# Designing a nanobody against thymidylate kinase

The target was thymidylate kinase from Silvanigrellales, an enzyme that phosphorylates thymidine monophosphate to supply DNA synthesis.

Target sequence: MAFIVFEGGEGAGKTTQLEFLHKALKKQGKICLLTREPGGTPFAEQIRSLFKQVDPSIESPLPLTELLLVSASRAQHVAKVIQPELGEKKIILCDRFLDSTYVYQSILGKIPKQTIDKISHIFLEDLVPDLTFIFSADLDIALQRMAKEKKRTLDRMDSQEKEIHQVIKEGYTKIYQERYTYPNGKVPNRVLIDANQSKEQIHMQIKVALEKHLGISI

Starting nanobody (VHH, 125 residues): QVQLVESGGGSVQAGGSLRLSCAASGRTDDINIMAWFRQAPGKERENVAVIILGGDITYYAESVKGRFTISRDNAKNTVYLQMNSLKPEDTAVYYCAARVPLLAGPDGTSFKTYWGQGTQVTVSS

Here is the predicted structure of the unmutated complex.
């Protein structure tokens, strides 16, 4: 069994690599679950929808409100899916987890890490990912991938939008380099993935990391 | 409700230095990102340097790495851009920007952005 998390900015290639790994594990007869956050259960997906896009007819959520909503989604997901499936010795592939909250709610949203840790400890307890992949891609490559995924004129992002994407990348780099602790004080096993490479080369980095850190051969 | 005032621009010979200041006033407690942008005549505005207050992270455009340094003085709500080894290509109007998070998540991230009026930097050969 293993709890494996994929982290990184939009356009970094996480979705493709999750699919590749999921297929490779199934091909070897491994029982694995592909899930995501925010969301991961029917109820948690409803929570996710509350703050996807600012509705100009409704006030924007406060940063603390966003943290509490994403934490509620995670608490539901952990209790109803992650913990039970780990208890059944399955492999869980999760698109985003607590590191996303450190990037978006703390680094971008200015909420102190200590506040996130206090709230998260209530429902995480001793849960820590066995392996976290931090995807790092140059802005130009990420933008090309986002345009391709949406199949349309994802026009030039203005310089402000480009800046925000770069800031998110730097946020994940900081978490990796500074070895951010989980609420229980443990440091998750994080691997930095050079996502500038081809899909096949990125998959090879993941394959090597799985064998090295978890003893899982694919 | 955030006001930004740039200062420190001027004319300098190539190889020289300038220090830009950006003083923030108003509702500054919610600001998380301060940045410098520049716009040369006939060109698009470009990001030069960023400081992220919530994570104490700095980022620089490749064209200025090693020559420019962004820093802050929290007591004065002021951000600085130290510009060393200036080149004629650095000639531009420099703008300070401050960003307040409105929505911060992977499904949607948005900021309210405030701009200063700009300060001219001219680097002569």
């Amino acid at each position: 069994m293993a709890f494996i998390v994929f982290e990184g900015g939009e356009g970094a290639g996480k979705t493709t690599q999750l699919e590749f790994l999921h297929k490779a594990l199934k091909k070897q007869g491994k029982i694995c679950l592909l899930t995501r956050e925010p969301g991961g259960t029917p109820f948690a997906e409803q929570i996710r929808s509350l703050f996807k896009q600012v509705d100009p007819s409704i006030e924007s959520p406060l940063p603390l409100t966003e943290l509490l909503l994403v934490s509620a989604s995670r608490a539901q997901h952990v209790a109803k899916v992650i913990q039970p499936e780990l208890g059944e010795k399955k492999i869980i592939l999760c698109d985003r987890f607590l590191d996303s909250t450190y990037v978006y709610q703390s680094i971008l949203g200015k909420i102190p890490k200590q506040t996130i840790d206090k709230i998260s400890h209530i429902f995480l307890e001793d849960l820590v990912p066995d392996l976290t992949f931090i995807f790092s891609a140059d802005l130009d490559i990420a933008l090309q991938r986002m345009a391709k995924e949406k199949k349309r004129t994802l026009d030039r992002m203005d310089s402000q939008e480009k800046e925000i994407h770069q800031v998110i990348k730097e946020g994940y780099t900081k978490i990796y380099q500074e070895r951010y602790t989980y609420p229980n004080g443990k440091v998750p096993n994080r691997v930095l993935i050079d996502a500038n490479q081809s899909k096949e080369q990125i998959h090879m980095q993941i394959k090597v990391a799985l064998e090295k850190h978890l003893g899982i051969s694919i | 409700q955030v006001q930004l005032v740039e200062s420190g621009g001027g004319s300098v010979q190539a190889g020289g230095s300038l220090r830009l200041s950006c003083a923030a006033s108003g509702r500054t407690d919610d600001i998380n990102i301060m940045a410098w942008f520049r716009q040369a005549p006939g060109k698009e505005r470009e990001n030069v340097a960023v400081i992220i207050l919530g994570g104490d992270i700095t980022y620089y455009a490749e064209s200025v790495k090693g020559r420019f340094t962004i820093s802050r003085d929290n007591a004065k709500n002021t951000v600085y851009l130290q510009m060393n080894s200036l080149k004629p290509e650095d000639t531009a109007v420099y703008y300070c920007a401050a960003r307040v998070p409105l929505l911060a998540g992977p499904d949607g991230t948005s900021f309210k952005t405030y701009w200063g009026q700009g300060t001219q930097v001219t680097v002569s050969s």

The site was mostly helical. It included the target's stretch from Y104 to K110, a helix running from Q160 to K174, and a region around R48, F51 and E66. The nanobody approached it with all three binding loops, CDR1, CDR2 and CDR3. Numbering is sequential along each chain and follows no antibody scheme.

All structures and binding effects here were inferred by computation, and none was observed experimentally. In each round, a script made one change to the working design, meaning the best design up to that point.

## 1. L102→I

The binder's L102, in CDR3, only grazed the target's S60, P61 and E66. Replacing it with isoleucine was predicted to leave binding about where it was.

Isoleucine grazed the same residues. With so little contact, moving a branch along the side chain probably mattered little. The starting sequence remained the working design.

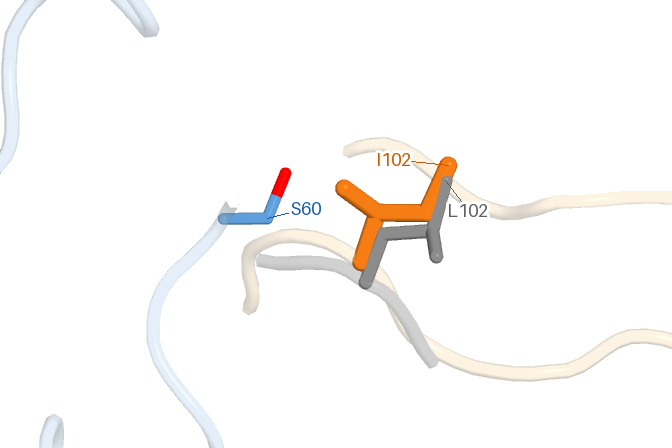
L102→I near the target's S60, with the old side chain in gray, the new one in orange and target residues in blue. In every panel, a dashed line is a polar contact in that particular model; some don't hold up in repeat predictions, and the text doesn't count them.

## 2. I33→V

In CDR1, the binder's I33 lay just within reach of the target's E163. The nanobody carrying valine here underperformed the working design in predicted binding.

Valine made the same faint contact, but the binder's N32 lost its hydrogen bond to the backbone of target I107, and binder R99 lost one to target Q160. Binder F111 also slipped off target L108. Isoleucine's extra carbon may have helped support the neighbouring loops, and I33 was retained.

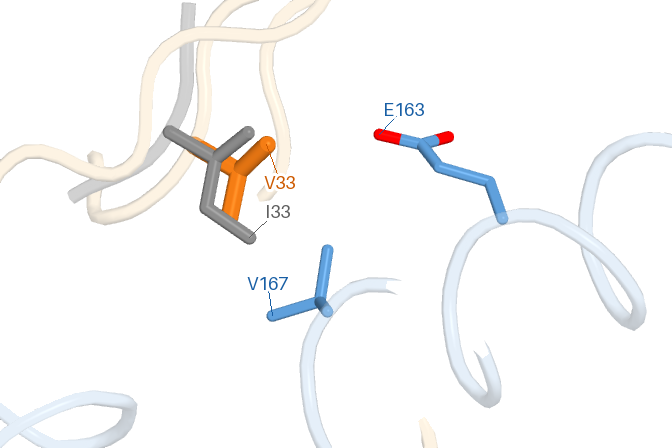
I33→V beside the target's E163 and V167.

## 3. F111→N

The binder's F111, in CDR3, rested against the target's L108 and I164. With asparagine in its place, the working design was expected to be the better binder by a wide margin.

Asparagine barely reached I164 and left L108 altogether, while hydrogen bonds to the target's I107 and Q160 disappeared elsewhere. A small polar amide was probably a poor substitute for an aromatic ring on this hydrophobic patch. The change was discarded.

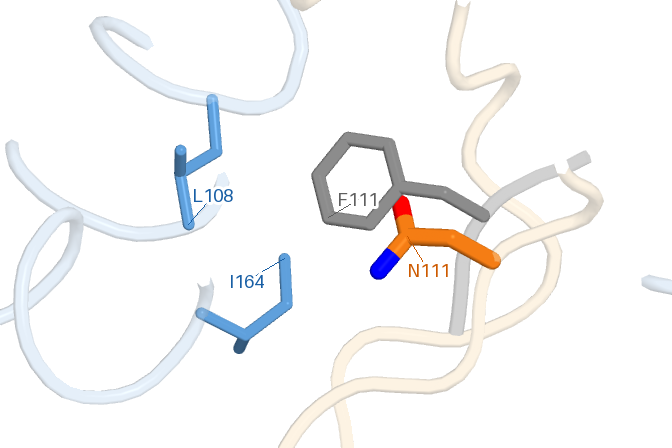
F111→N with the target's L108 and I164.

## 4. R99→Y

The binder's R99, in CDR3, packed against and hydrogen-bonded to the target's Q160, and formed a salt bridge with E163. On this prediction, tyrosine made binding stronger.

The ring lay against both Q160 and E163. The binder's Y59 gained packing and a hydrogen bond with E163, and binder I33 settled against target V167, although binder W115 left Q160. Exposed salt bridges often contribute little because water competes for both charges, so better packing along this helix plausibly outweighed the loss. Y99 entered the working design.

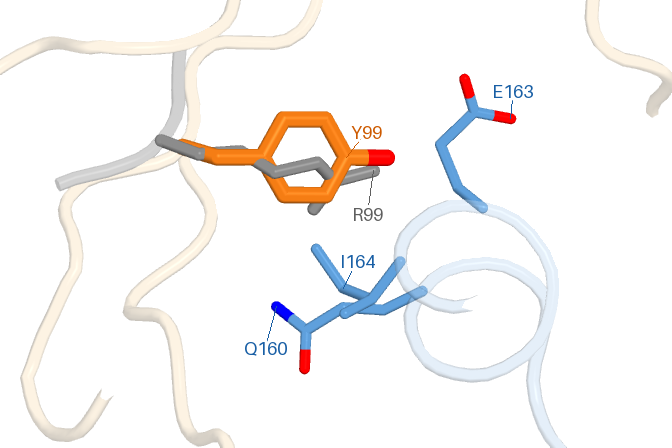
R99→Y with the target's Q160, E163 and I164.

## 5. G54→Y

The binder's G54, in CDR2, made only glancing contact with the target's S106, I107 and K110. The computed effect of tyrosine here was a large decrease in binding.

Tyrosine packed against the target's S106, K110 and P112 and hydrogen-bonded to the backbone of K113. However, the binder's adjacent G55 lost its backbone hydrogen bond to target K174, and binder Y59 stopped packing on target E163. Accommodating the ring may have displaced CDR2, so the added contacts came at a cost. Glycine stayed.

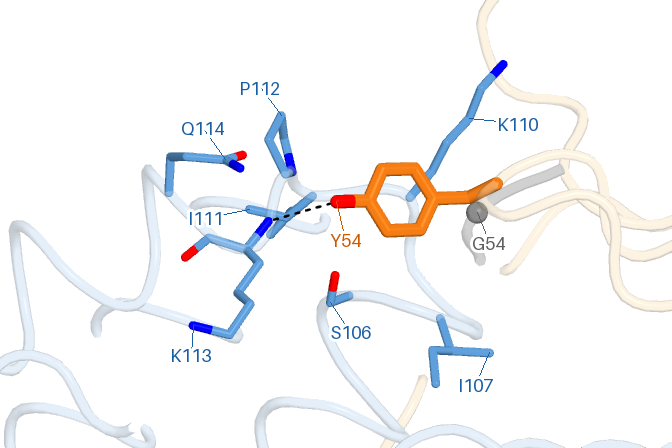
G54→Y with the target's S106, I107, K110, P112 and K113.

## 6. D29→E

In CDR1, the binder's D29 hydrogen-bonded through its backbone to the target's K110. For the glutamate variant, modelled binding was essentially no different.

The same bond persisted. Because it came from the main chain, lengthening the side chain while preserving its charge probably had little to disturb. The working design kept D29.

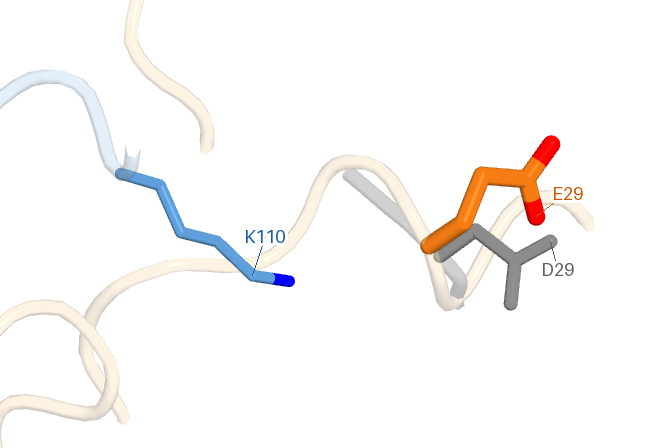
D29→E beside the target's K110.

## 7. G54→E

This round returned to the binder's G54, lightly touching the target's S106, I107 and K110. Glutamate there was predicted to worsen binding.

It packed on I107 but formed no salt bridge with K110, and the binder's I57 lost contact with target E170. As with tyrosine, a side chain here seemed to unsettle another part of CDR2. The change was not kept.

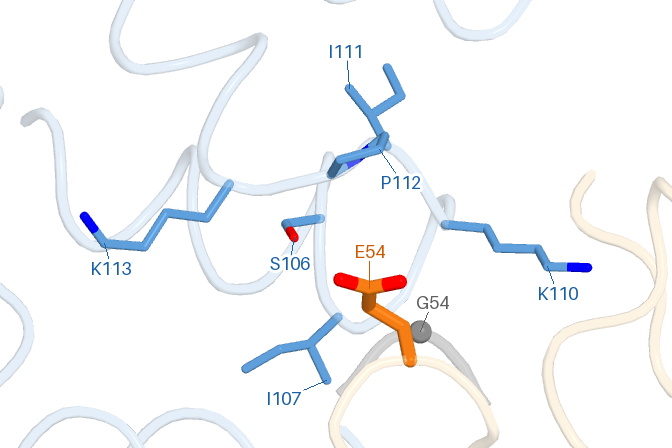
G54→E with the target's S106, I107, K110 and neighbouring residues.

## 8. L103→K

The binder's L103, in CDR3, lay against the target's P61 and E66. A nanobody carrying lysine instead roughly matched the working design in predicted binding.

Lysine traded that packing for a hydrogen bond to the backbone of target F51, while binder D107 stopped packing on target R48. The gains and losses may have cancelled, and L103 stayed.

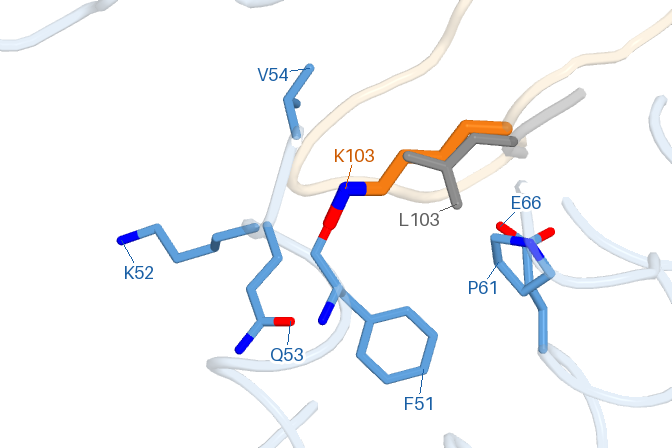
L103→K with the target's F51, P61, E66 and nearby residues.

## 9. G108→R

The binder's G108, in CDR3, scarcely met the target's F51. With arginine introduced, the working design was expected to be outperformed.

Arginine packed on F51, hydrogen-bonded to its backbone and formed a salt bridge with target E66. The binder's P106 and D107 also gained backbone hydrogen bonds to target K52 and E10, respectively, though some packing was lost elsewhere. Arginine probably suited this spot because its long stem could lie against a ring while its charged tip reached an acid. R108 joined Y99 in the working design.

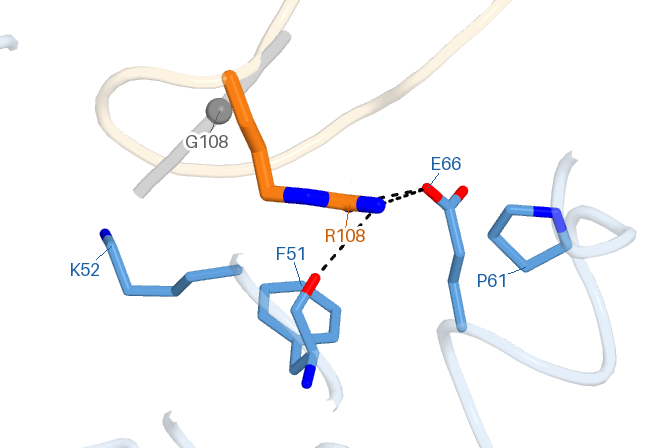
G108→R with the target's F51, K52, P61 and E66.

## 10. G54→S

The binder's G54 still just brushed the target's S106, I107 and K110. By this prediction, serine in its place made binding weaker.

Serine hydrogen-bonded to the backbones of S106 and I107 and packed on K110. Yet binder I57 again left target E170, and binder A104 lost its backbone hydrogen bond to target E66. Since even a small side chain was unfavourable, the loop may have needed a backbone shape that glycine adopts most easily. G54 was retained.

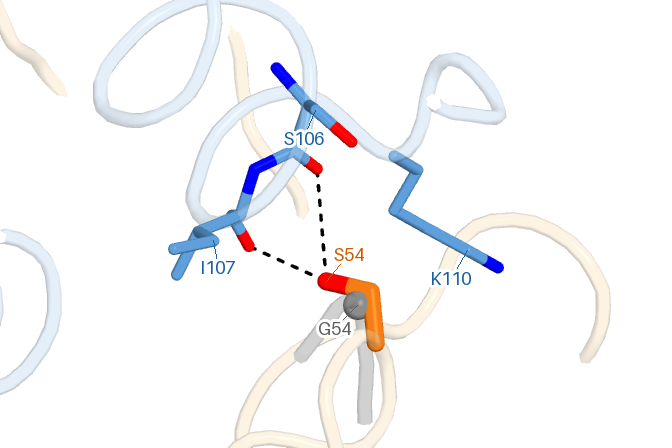
G54→S with the target's S106, I107 and K110.

## 11. A104→L

The binder's A104, in CDR3, made backbone hydrogen bonds to the target's E66 and Q105 and touched the target's Y104. The computed effect of leucine was an increase in binding.

Leucine preserved those bonds and packed against the target's P63 and L108 in place of Y104. Binder D107 formed a salt bridge with target R48, although hydrogen bonds to the target's I107, K52 and E10 were lost. Leucine apparently filled hydrophobic space beyond alanine's reach without dislodging its own backbone. L104 was carried forward with Y99 and R108.

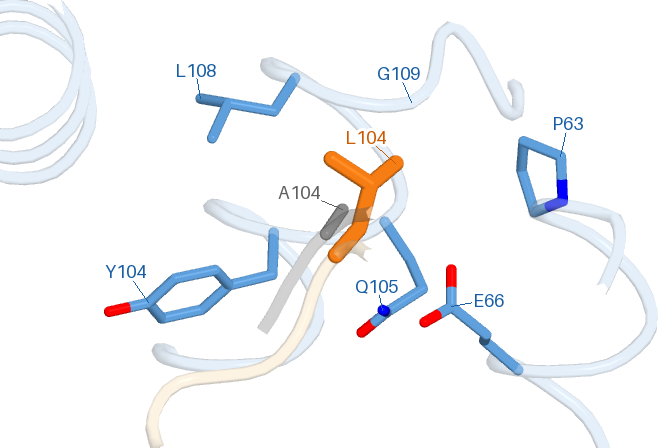
A104→L with the target's P63, E66, Y104, Q105, L108 and G109.

## 12. L104→Y

The binder's L104 now combined packing on the target's P63 and L108 with backbone bonds to E66 and Q105. For the tyrosine variant, the modelled interface bound far worse.

Tyrosine touched the target's P63 and G109 but lost L108 and the backbone bonds. Binder D107 gave up its salt bridge with target R48 and came close to the like-charged target E10, and binder F111 left target L108. The space that accepted leucine was probably too small for a rigid ring, which shifted CDR3. Leucine stayed.

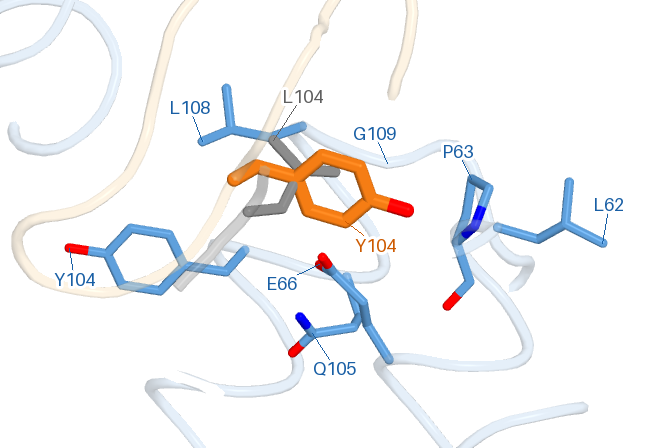
L104→Y with the target's P63, E66, Q105, L108, G109 and nearby residues.

## 13. G54→E

Glutamate was tried again at the binder's G54, now alongside R108 and L104, with the glycine still skimming the target's S106, I107 and K110. The change was predicted to reduce binding.

This time glutamate packed on K110. Amid other rearrangements, binder G55 lost its bond to target K174 and binder Y59 left target V167. The details differed from round 7, but CDR2 again seemed disturbed. The working design kept glycine.

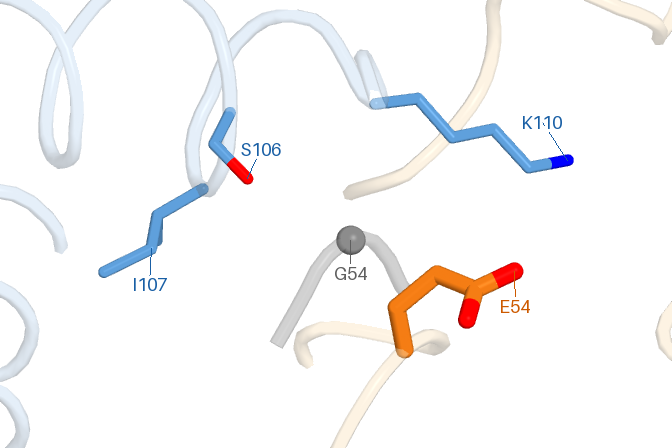
G54→E with the target's S106, I107 and K110.

## 14. L103→R

By this round, the binder's L103 packed only against the target's P61. The nanobody carrying arginine here was about level with the working design in predicted binding.

Arginine kept that contact and added hydrogen bonds to the backbones of target F51 and Q53. These may have merely replaced bonds to water. As with lysine, the position appeared tolerant, and leucine was kept.

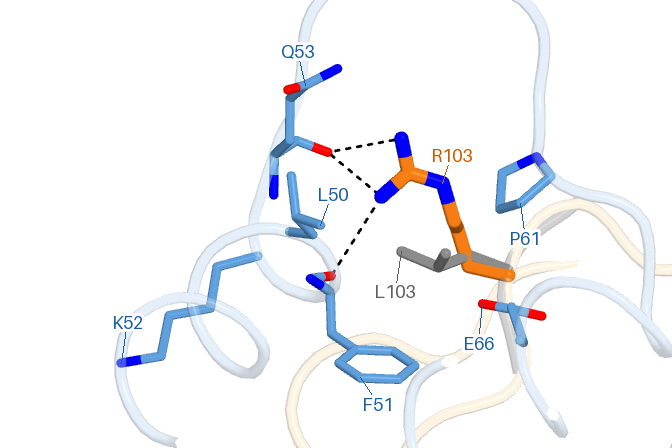
L103→R with the target's F51, Q53, P61 and surrounding residues.

## 15. G105→S

The binder's G105, in CDR3, had only marginal contact with the target's E66 and Y104. With serine substituted, the variant was expected to roughly match the working design.

Serine packed on target F51, and contacts elsewhere held. This small addition was apparently tolerated without contributing much, so G105 remained.

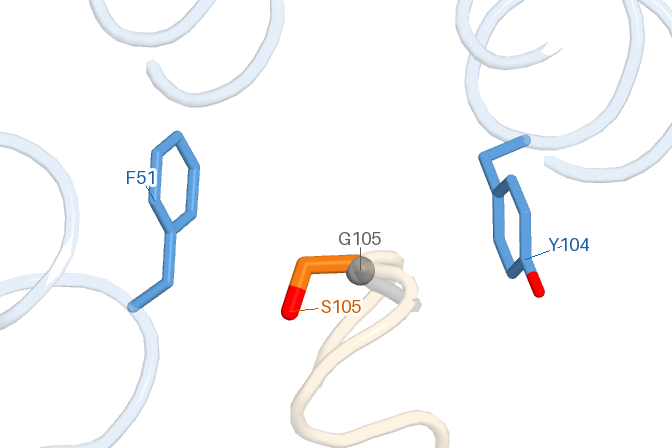
G105→S with the target's F51 and Y104.

## The final design

The best design overall came from round 11 and carried R99→Y/A104→L/G108→R, all in CDR3. It was predicted to bind far better than the start, with a confidently modelled interface.

Final sequence: QVQLVESGGGSVQAGGSLRLSCAASGRTDDINIMAWFRQAPGKERENVAVIILGGDITYYAESVKGRFTISRDNAKNTVYLQMNSLKPEDTAVYYCAAYVPLLLGPDRTSFKTYWGQGTQVTVSS

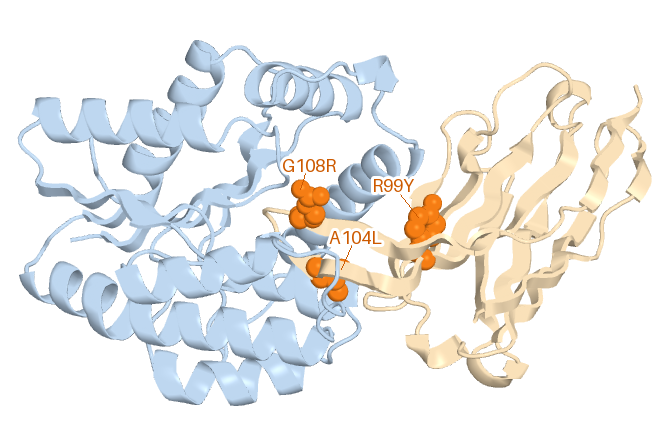
The whole final complex, with the target in pale blue, the binder in pale orange and side chains that differ from the start as orange spheres.

## What the target wants from a binder

The predictions favoured hydrophobic side chains of the right size around the target's L108. The binder's F111 covered L108 and I164, while leucine at binder position 104 reached P63 and L108 and preserved backbone bonds to E66 and Q105. The binder's I52, I57 and Y59 covered the surface formed by target I107, V167 and E170. Polar contacts ran from CDR1 to target K110, from binder G55 to target K174, and from binder D107 to target R48.

Tyrosine was preferred at binder position 99 and arginine at 108, although neither was among the final model's main contacts, so their proposed roles remained tentative. Binder positions 29, 102, 103 and 105 tolerated the changes tried without clear benefit.

The predictions argued against replacing glycine at binder position 54, shortening I33, putting a small polar residue at 111, or placing a bulky ring at 104. New contacts tended to be favoured when they left the surrounding loops well seated on the target.